The target, a NUDIX domain-containing protein from Rhodobacterales: MSELTHIWRPRPVIRAVAIGVVWRDDRILVAAVTDDNGHIKGWRPLGGGIEFGETAEAALVREFAEELQAQIKPIRQIAVMQNLFAHQGDRGHEIVFVIESELTTPGLAEAESFILEDSGARVRAAWRPLDEFRSERAELFPDGLLSLL

The starting design, a minibinder of 92 residues: SKEERGFYQAYDETYFYFLFNPELVSEEDLQKLIALNDKEDKTKEELLEFTSLLKKVAQTFVDSPKVSEDNKEFFKKMIKLLEGFEEYVKAQ

Co-folded model of the target and the binder:
Amino acid sequence: MSELTHIWRPRPVIRAVAIGVVWRDDRILVAAVTDDNGHIKGWRPLGGGIEFGETAEAALVREFAEELQAQIKPIRQIAVMQNLFAHQGDRGHEIVFVIESELTTPGLAEAESFILEDSGARVRAAWRPLDEFRSERAELFPDGLLSLL
Amino acid sequence: SKEERGFYQAYDETYFYFLFNPELVSEEDLQKLIALNDKEDKTKEELLEFTSLLKKVAQTFVDSPKVSEDNKEFFKKMIKLLEGFEEYVKAQ
Repeated sequence: MSELTHIWRPRPVIRAVAIGVVWRDDRILVAAVTDDNGHIKGWRPLGGGIEFGETAEAALVREFAEELQAQIKPIRQIAVMQNLFAHQGDRGHEIVFVIESELTTPGLAEAESFILEDSGARVRAAWRPLDEFRSERAELFPDGLLSLL
Repeated sequence: SKEERGFYQAYDETYFYFLFNPELVSEEDLQKLIALNDKEDKTKEELLEFTSLLKKVAQTFVDSPKVSEDNKEFFKKMIKLLEGFEEYVKAQ
């Protein structure tokens, strides 16, 4: 199995998740969304599931701290989105809290493209100019997020 | 354009595979790739040079005994996307 492969399937539940739109100048922090062969389908801001008793902002701070060893400061909630998607033949359903945030530690790489650990997997991460998505050079997930930025 | 989208696909796949497997690429090619990657506002000539370097790196993966046959076939497809982009740029 390729080291680039991260095999997962959405469970048949509605998940509440928070994602952080983290800016560096005109770039946002994103991670690759890959198929089962490890090939890139598109890019998505980092975040994770909201646990019982958490606000979306608290979940986002926790996910960055626990999984990425990074500290963020939530700035504002941009939107709440519904994300109905397909991944490798299974359907997913998320309620996505979109939270603009500021990175407050130097815990992430300064490079434009880098590898980081997220939930025990090595993921491809990058600071991507928003214009790359607007010009259709790459896909930004969830669908509809780009129009909110 | 279709050709620009193909370039970005091939770039992302080649560059991140190199990051996951840096031992497969010479230090010289690594340094050249990073330097060209970081240059803003590439001229037509620089863009063709960058594309040529990406093709060289992808070919290294195709030629490596450490790369699976499925990934070799995949990178052959990425090289074709980069070739299409070269022709597109030359026609501009």

The binder meets the target mainly through its first helix. Binder residues Phe16, Leu19 and Phe20 lie against a strand surface that includes target Trp43, Ser113, Ile115 and Arg124. Earlier turns of the helix reach target Arg128 and the loops carrying His39, Ile40, Glu136 and Arg137.

All structures and effects described here are a model's predictions, plausible but untested by experiment. Each variant is made from and compared with the current lead, which at first is the starting design.

## Variant 1: F74Y

The replacement F74Y is predicted to weaken binding. Phe74, on the binder's fourth helix, rests against target His39, and with tyrosine the model finds no reliable binding arrangement. The added hydroxyl may be hard to accommodate there.

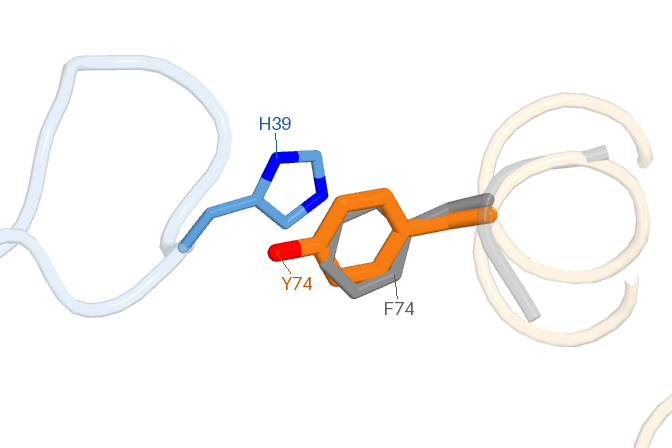
F74Y beside target His39, with the old side chain in gray, the new one in orange and the target residue in blue. Each close-up shows one of several predicted models, with close polar atoms joined by dashes; only those that persist from model to model count as bonds in the text.

## Variant 2: E13T

With E13T, predicted binding weakens. Binder Glu13 lies against target His39 and Ile40 and hydrogen bonds to the Ile40 backbone. The variant cannot be placed with confidence, but threonine is probably too short to make that bond.

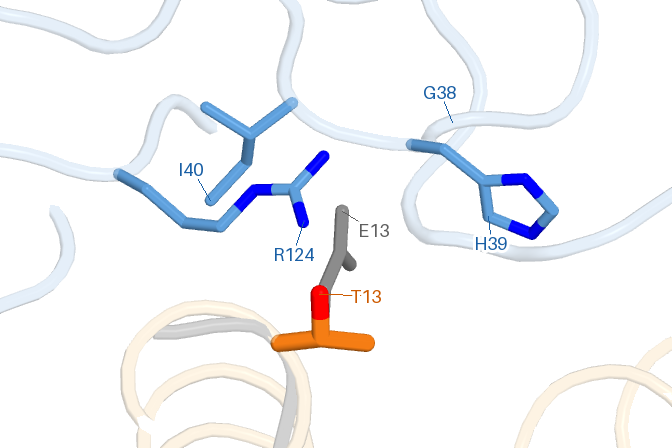
E13T laid onto the earlier design's pose, near target His39, Ile40 and Arg124.

## Variant 3: F16V

F16V is expected to weaken binding. The binder's Phe16 ring sits at the center of the site, against target Trp43, Ser113, Arg124 and Ala125. Valine presumably covers too little of this surface, though its modelled position is uncertain.

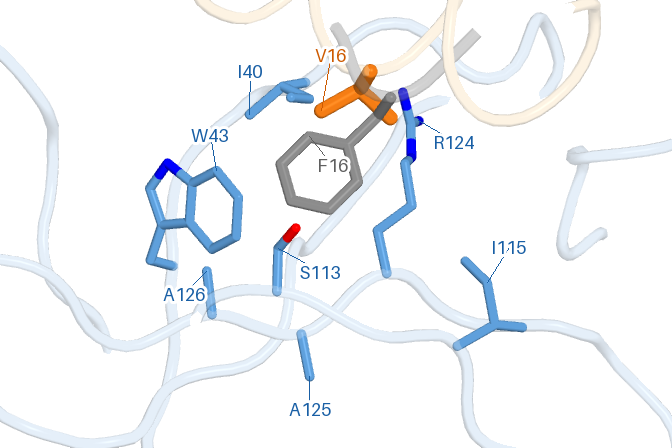
F16V among target Trp43, Ser113, Ile115, Arg124 and Ala125.

## Variant 4: F74Q

The model predicts that F74Q weakens binding. A flexible polar amide replaces the binder ring that meets target His39, and no dependable complex emerges. A flat, nonpolar face may be the better partner for the histidine ring.

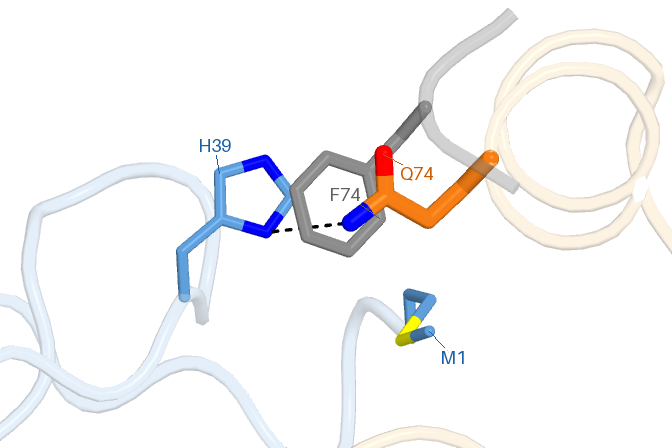
F74Q with target Met1 and His39.

## Variant 5: F16L

Binding is predicted to weaken with F16L. Leucine keeps this binder position hydrophobic, yet the variant has no well-defined placement. This suggests that the surface around target Trp43 needs the breadth and shape of a ring as well as nonpolar character.

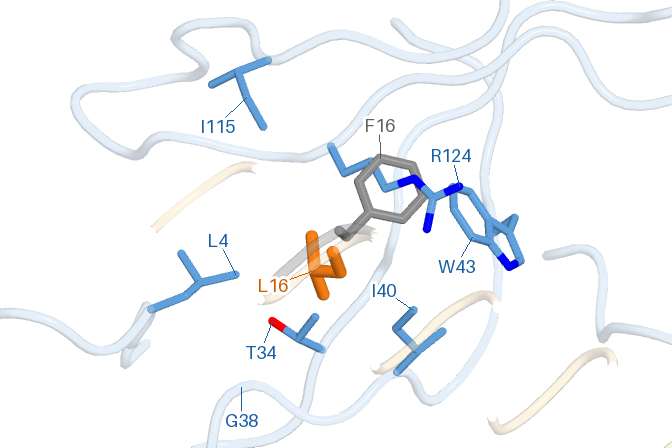
F16L near target Ile40, Trp43, Ile115 and Arg124.

## Variant 6: E13I

E13I weakens computed binding. An isoleucine side chain cannot make the hydrogen bond that binder Glu13 forms with the backbone of target Ile40, and its hydrophobic bulk apparently does not compensate. The modelled complex is too uncertain to confirm this. The starting design remains the current lead.

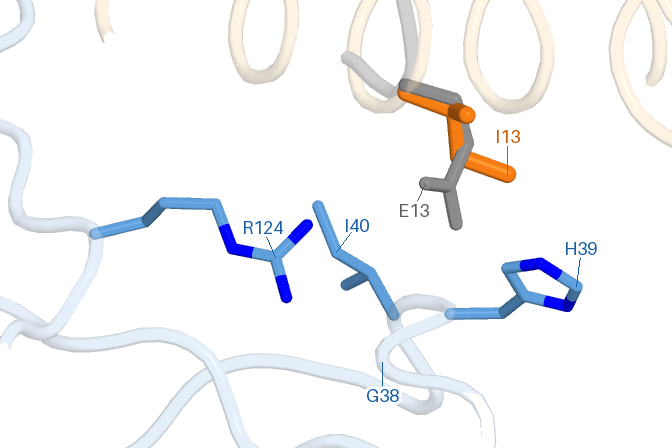
E13I superimposed on the earlier design's pose, with target Gly38, His39, Ile40 and Arg124.

## Variant 7: F20E

F20E is predicted to strengthen binding greatly, and this variant becomes the current lead. Binder Phe20 lies against target Leu4, Ile115, Arg122 and Arg124. Glu20 keeps the Ile115 contact, forms a salt bridge with Arg124 and makes a backbone hydrogen bond with Arg122. Binder Phe16 also gains contact with target Ile115, while binder Arg5 loses its salt bridge to target Glu136.

The likely reason for the gain is that glutamate suits both parts of a mixed surface: its carbon stem can lie on isoleucine while its charged tip pairs with arginine.

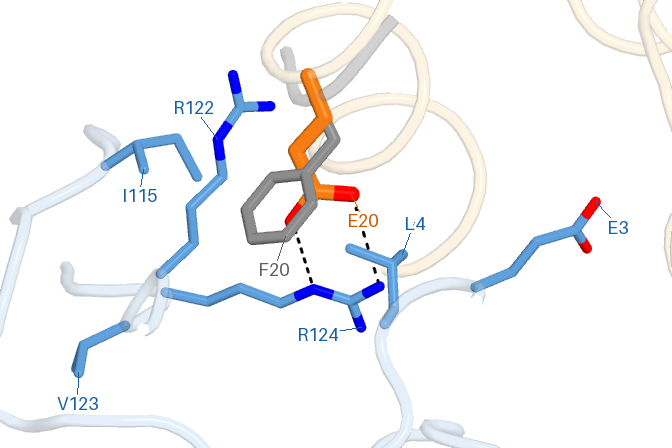
F20E with target Leu4, Ile115, Arg122 and Arg124.

## Variant 8: E13D

Shortening the side chain with E13D is predicted to weaken binding. In the current lead, binder Glu13 also forms a salt bridge with target Arg124. Aspartate retains the contact with target His39 and the bond to the Ile40 backbone, but loses that bridge and the packing against Ile40. Other contacts shift too, but with the charge unchanged, reach seems to be what matters.

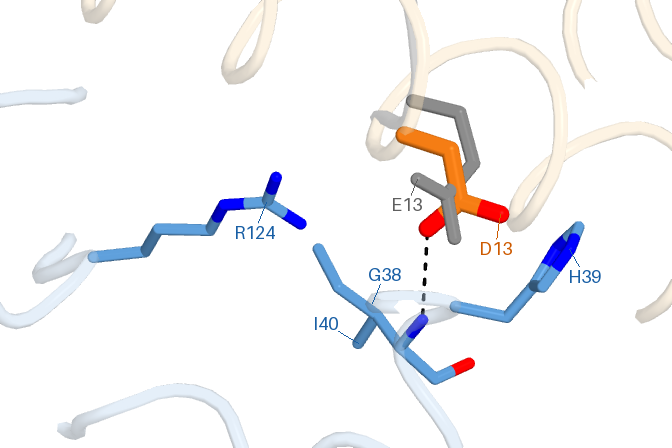
E13D beside target His39, Ile40 and Arg124.

## Variant 9: Y15V

Y15V leaves predicted binding about the same and is not carried forward. Binder Tyr15 leans on target Ser113, which valine only grazes, and a salt bridge from binder Glu4 to target Arg137 also disappears. The large ring appears to contribute little, so being in contact does not by itself make a residue important.

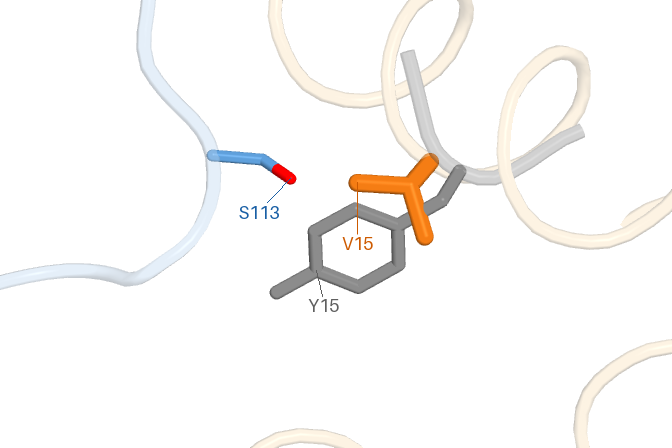
Y15V next to target Ser113.

## Variant 10: R5Q

Modelled binding weakens with R5Q. Binder Arg5 rests against target Glu136, whereas the shorter, neutral glutamine hardly reaches it. Although the current lead has no salt bridge between the two, a long, positive side chain probably suits this acidic neighbor.

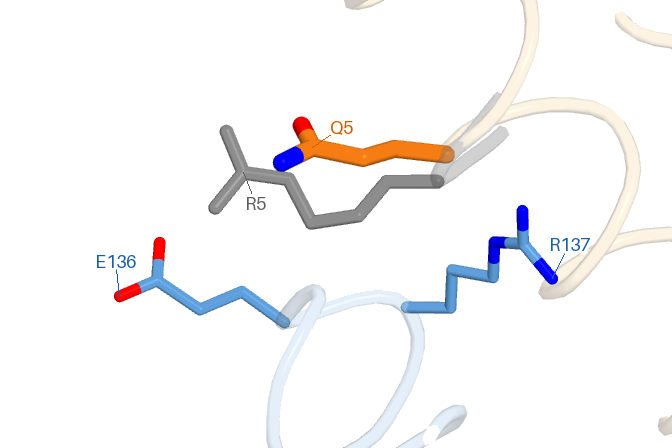
R5Q with target Glu136 and Arg137.

## Variant 11: F74N

F74N is predicted to weaken binding sharply. Asparagine still contacts target His39, but binder Glu13 loses its packing against target Ile40 and its salt bridge to Arg124. A new hydrogen bond from binder Tyr11 to target Ser113 does not appear to offset this. One reading is that Phe74 helps seat the binder so that Glu13 can reach its partners.

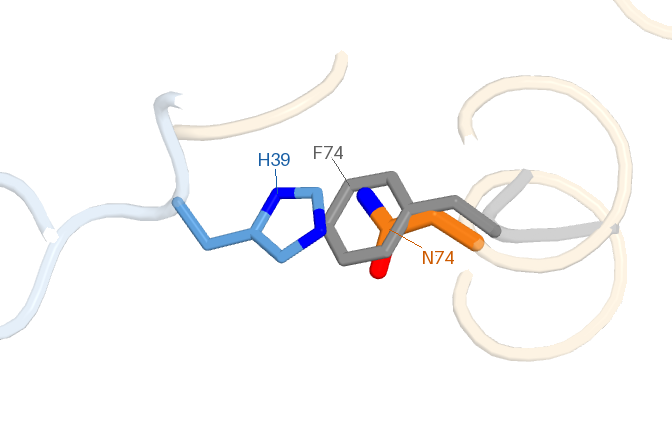
F74N against target His39.

## Variant 12: E40R

The charge reversal E40R is expected to strengthen binding, and it joins F20E in the current lead. Glu40, in a binder loop, pairs with target Arg27 but sits near the like charge of target Glu112. Arginine forms salt bridges with target Asp25 and Glu112 and lies along Arg27. Nearby, binder Asn37 gains a hydrogen bond to target Ser113, and binder Asp38 gains one to the Glu112 backbone.

These gains apparently outweigh placing a positive charge near target Arg24 and Arg27 and losing the backbone bond between binder Glu20 and target Arg122.

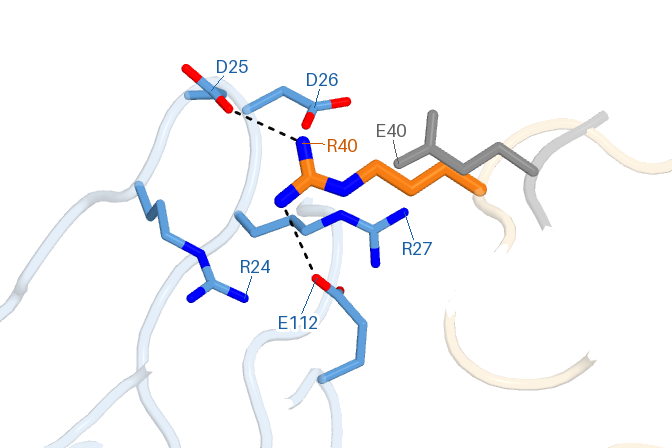
E40R among target Arg24, Asp25, Asp26, Arg27 and Glu112.

## Variant 13: D38N

D38N weakens binding in the model. Asp38, on the binder's second helix, sits against target Glu112 and hydrogen bonds to its backbone, while asparagine makes only glancing contact. The two are similar in size, so the difference may be that a carboxylate is the better hydrogen bond acceptor.

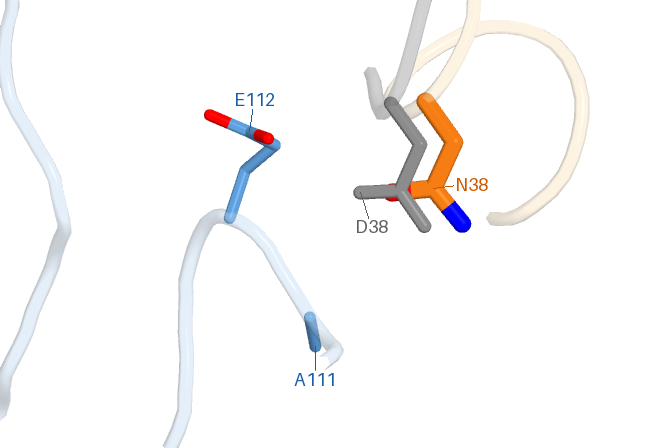
D38N beside target Ala111 and Glu112.

## Variant 14: F16D

F16D is predicted to weaken binding severely. In the current lead, binder Phe16 touches target Trp43, Ser113, Ile115, Arg124 and Ala125; with aspartate, no trustworthy arrangement is found. The replacement probably both removes the ring's packing and puts a charge where water cannot easily reach it.

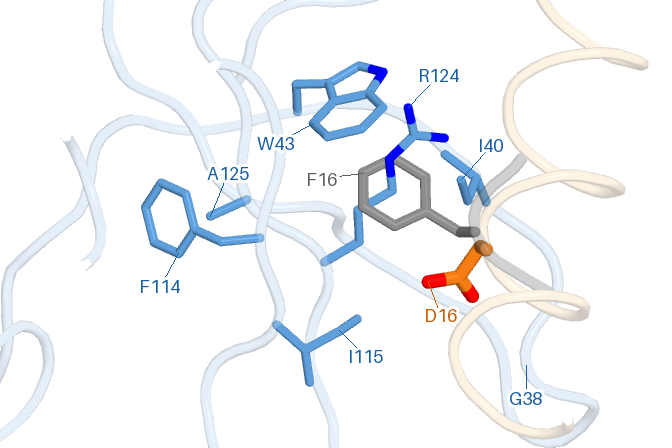
F16D with target Trp43, Phe114, Ile115, Arg124 and Ala125.

## Variant 15: E20Q

Removing a charge with E20Q is expected to weaken binding. Glutamine contacts target Ile115 and Arg122 but cannot form the salt bridge with Arg124, and binder Asn37 loses its bond to target Ser113. Because glutamine has nearly the shape of glutamate, the comparison points to the value of negative charge at binder position 20.

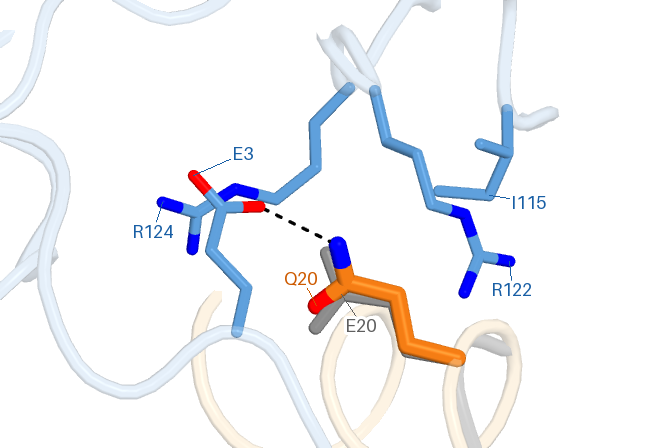
E20Q near target Ile115, Arg122 and Arg124.

## Variant 16: R40K

With R40K, binding is predicted to weaken. Lysine stays near the like charge of target Arg27 but loses the salt bridges to Asp25 and Glu112. The hydrogen bonds from binder Asn37 and Asp38 to the target go too. Positive charge alone seems insufficient, perhaps because arginine's broad guanidinium group can span partners that lysine's amine cannot.

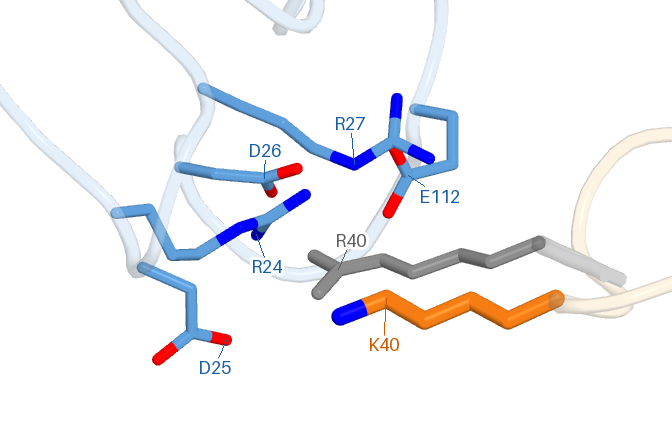
R40K with target Arg24, Asp25, Asp26, Arg27 and Glu112.

## Variant 17: Y11K

Y11K is predicted to strengthen binding and is carried into the current lead. Binder Tyr11 only brushes target Ser113 and Arg128, and lysine brings a like charge close to Arg128, so the local contacts do not explain the gain. The benefit may be indirect: binder Asp12 is no longer near the like charge of target Glu132, and binder Asp38 gains contact with target Ala111.

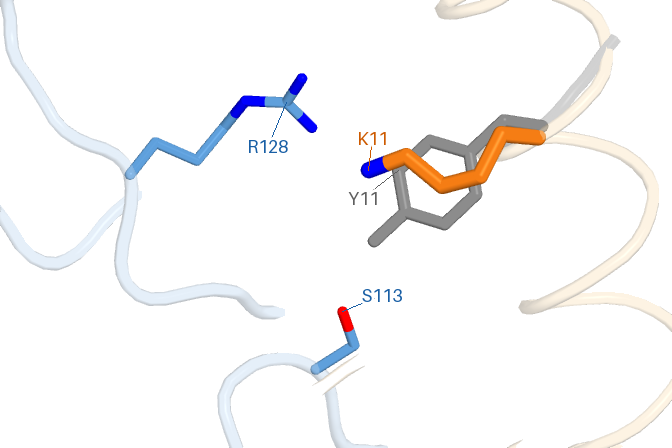
Y11K beside target Ser113 and Arg128.

## The final design

The best design overall combines Y11K, F20E and E40R. Its interface is modelled with confidence, and it is predicted to bind far more strongly than the starting design.

Its sequence: SKEERGFYQAKDETYFYFLENPELVSEEDLQKLIALNDKRDKTKEELLEFTSLLKKVAQTFVDSPKVSEDNKEFFKKMIKLLEGFEEYVKAQ

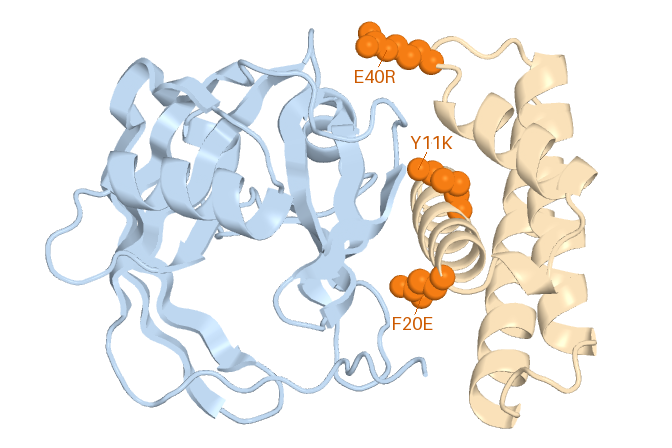
The whole final complex, with the target in pale blue, the binder in pale orange and the side chains that differ from the start as orange spheres.

## What this target wants from a binder

The predictions favor a helix with a nonpolar center flanked by acidic side chains. Binder Phe16 covers the surface around target Trp43 and Ile115, and valine, leucine and aspartate all fare worse there. Glutamate is preferred at binder positions 13 and 20, where both pair with target Arg124 and Glu13 also bonds to the backbone of target Ile40. Binder Glu4, Tyr8, Asp12 and Leu19 make further contacts, but no variant tests them.

Around this center, the model favors binder Phe74 against target His39, binder Arg5 near target Glu136 and Glu139, and binder Asp38 at the backbone of target Glu112. Binder position 40 does best with arginine, which pairs with target Asp25 and Asp26 in the final complex. Neither position 11 nor position 15 of the binder appears to need its tyrosine: lysine does better at the first and valine about as well at the second.

The predictions argue against shrinking the binder's Phe16, making position 74 more polar, shortening Glu13, or neutralizing Arg5, Glu20 or Asp38. Even E13D and R40K, which preserve charge, weaken predicted binding, so a charged side chain at this site appears to need suitable length and shape as well as sign.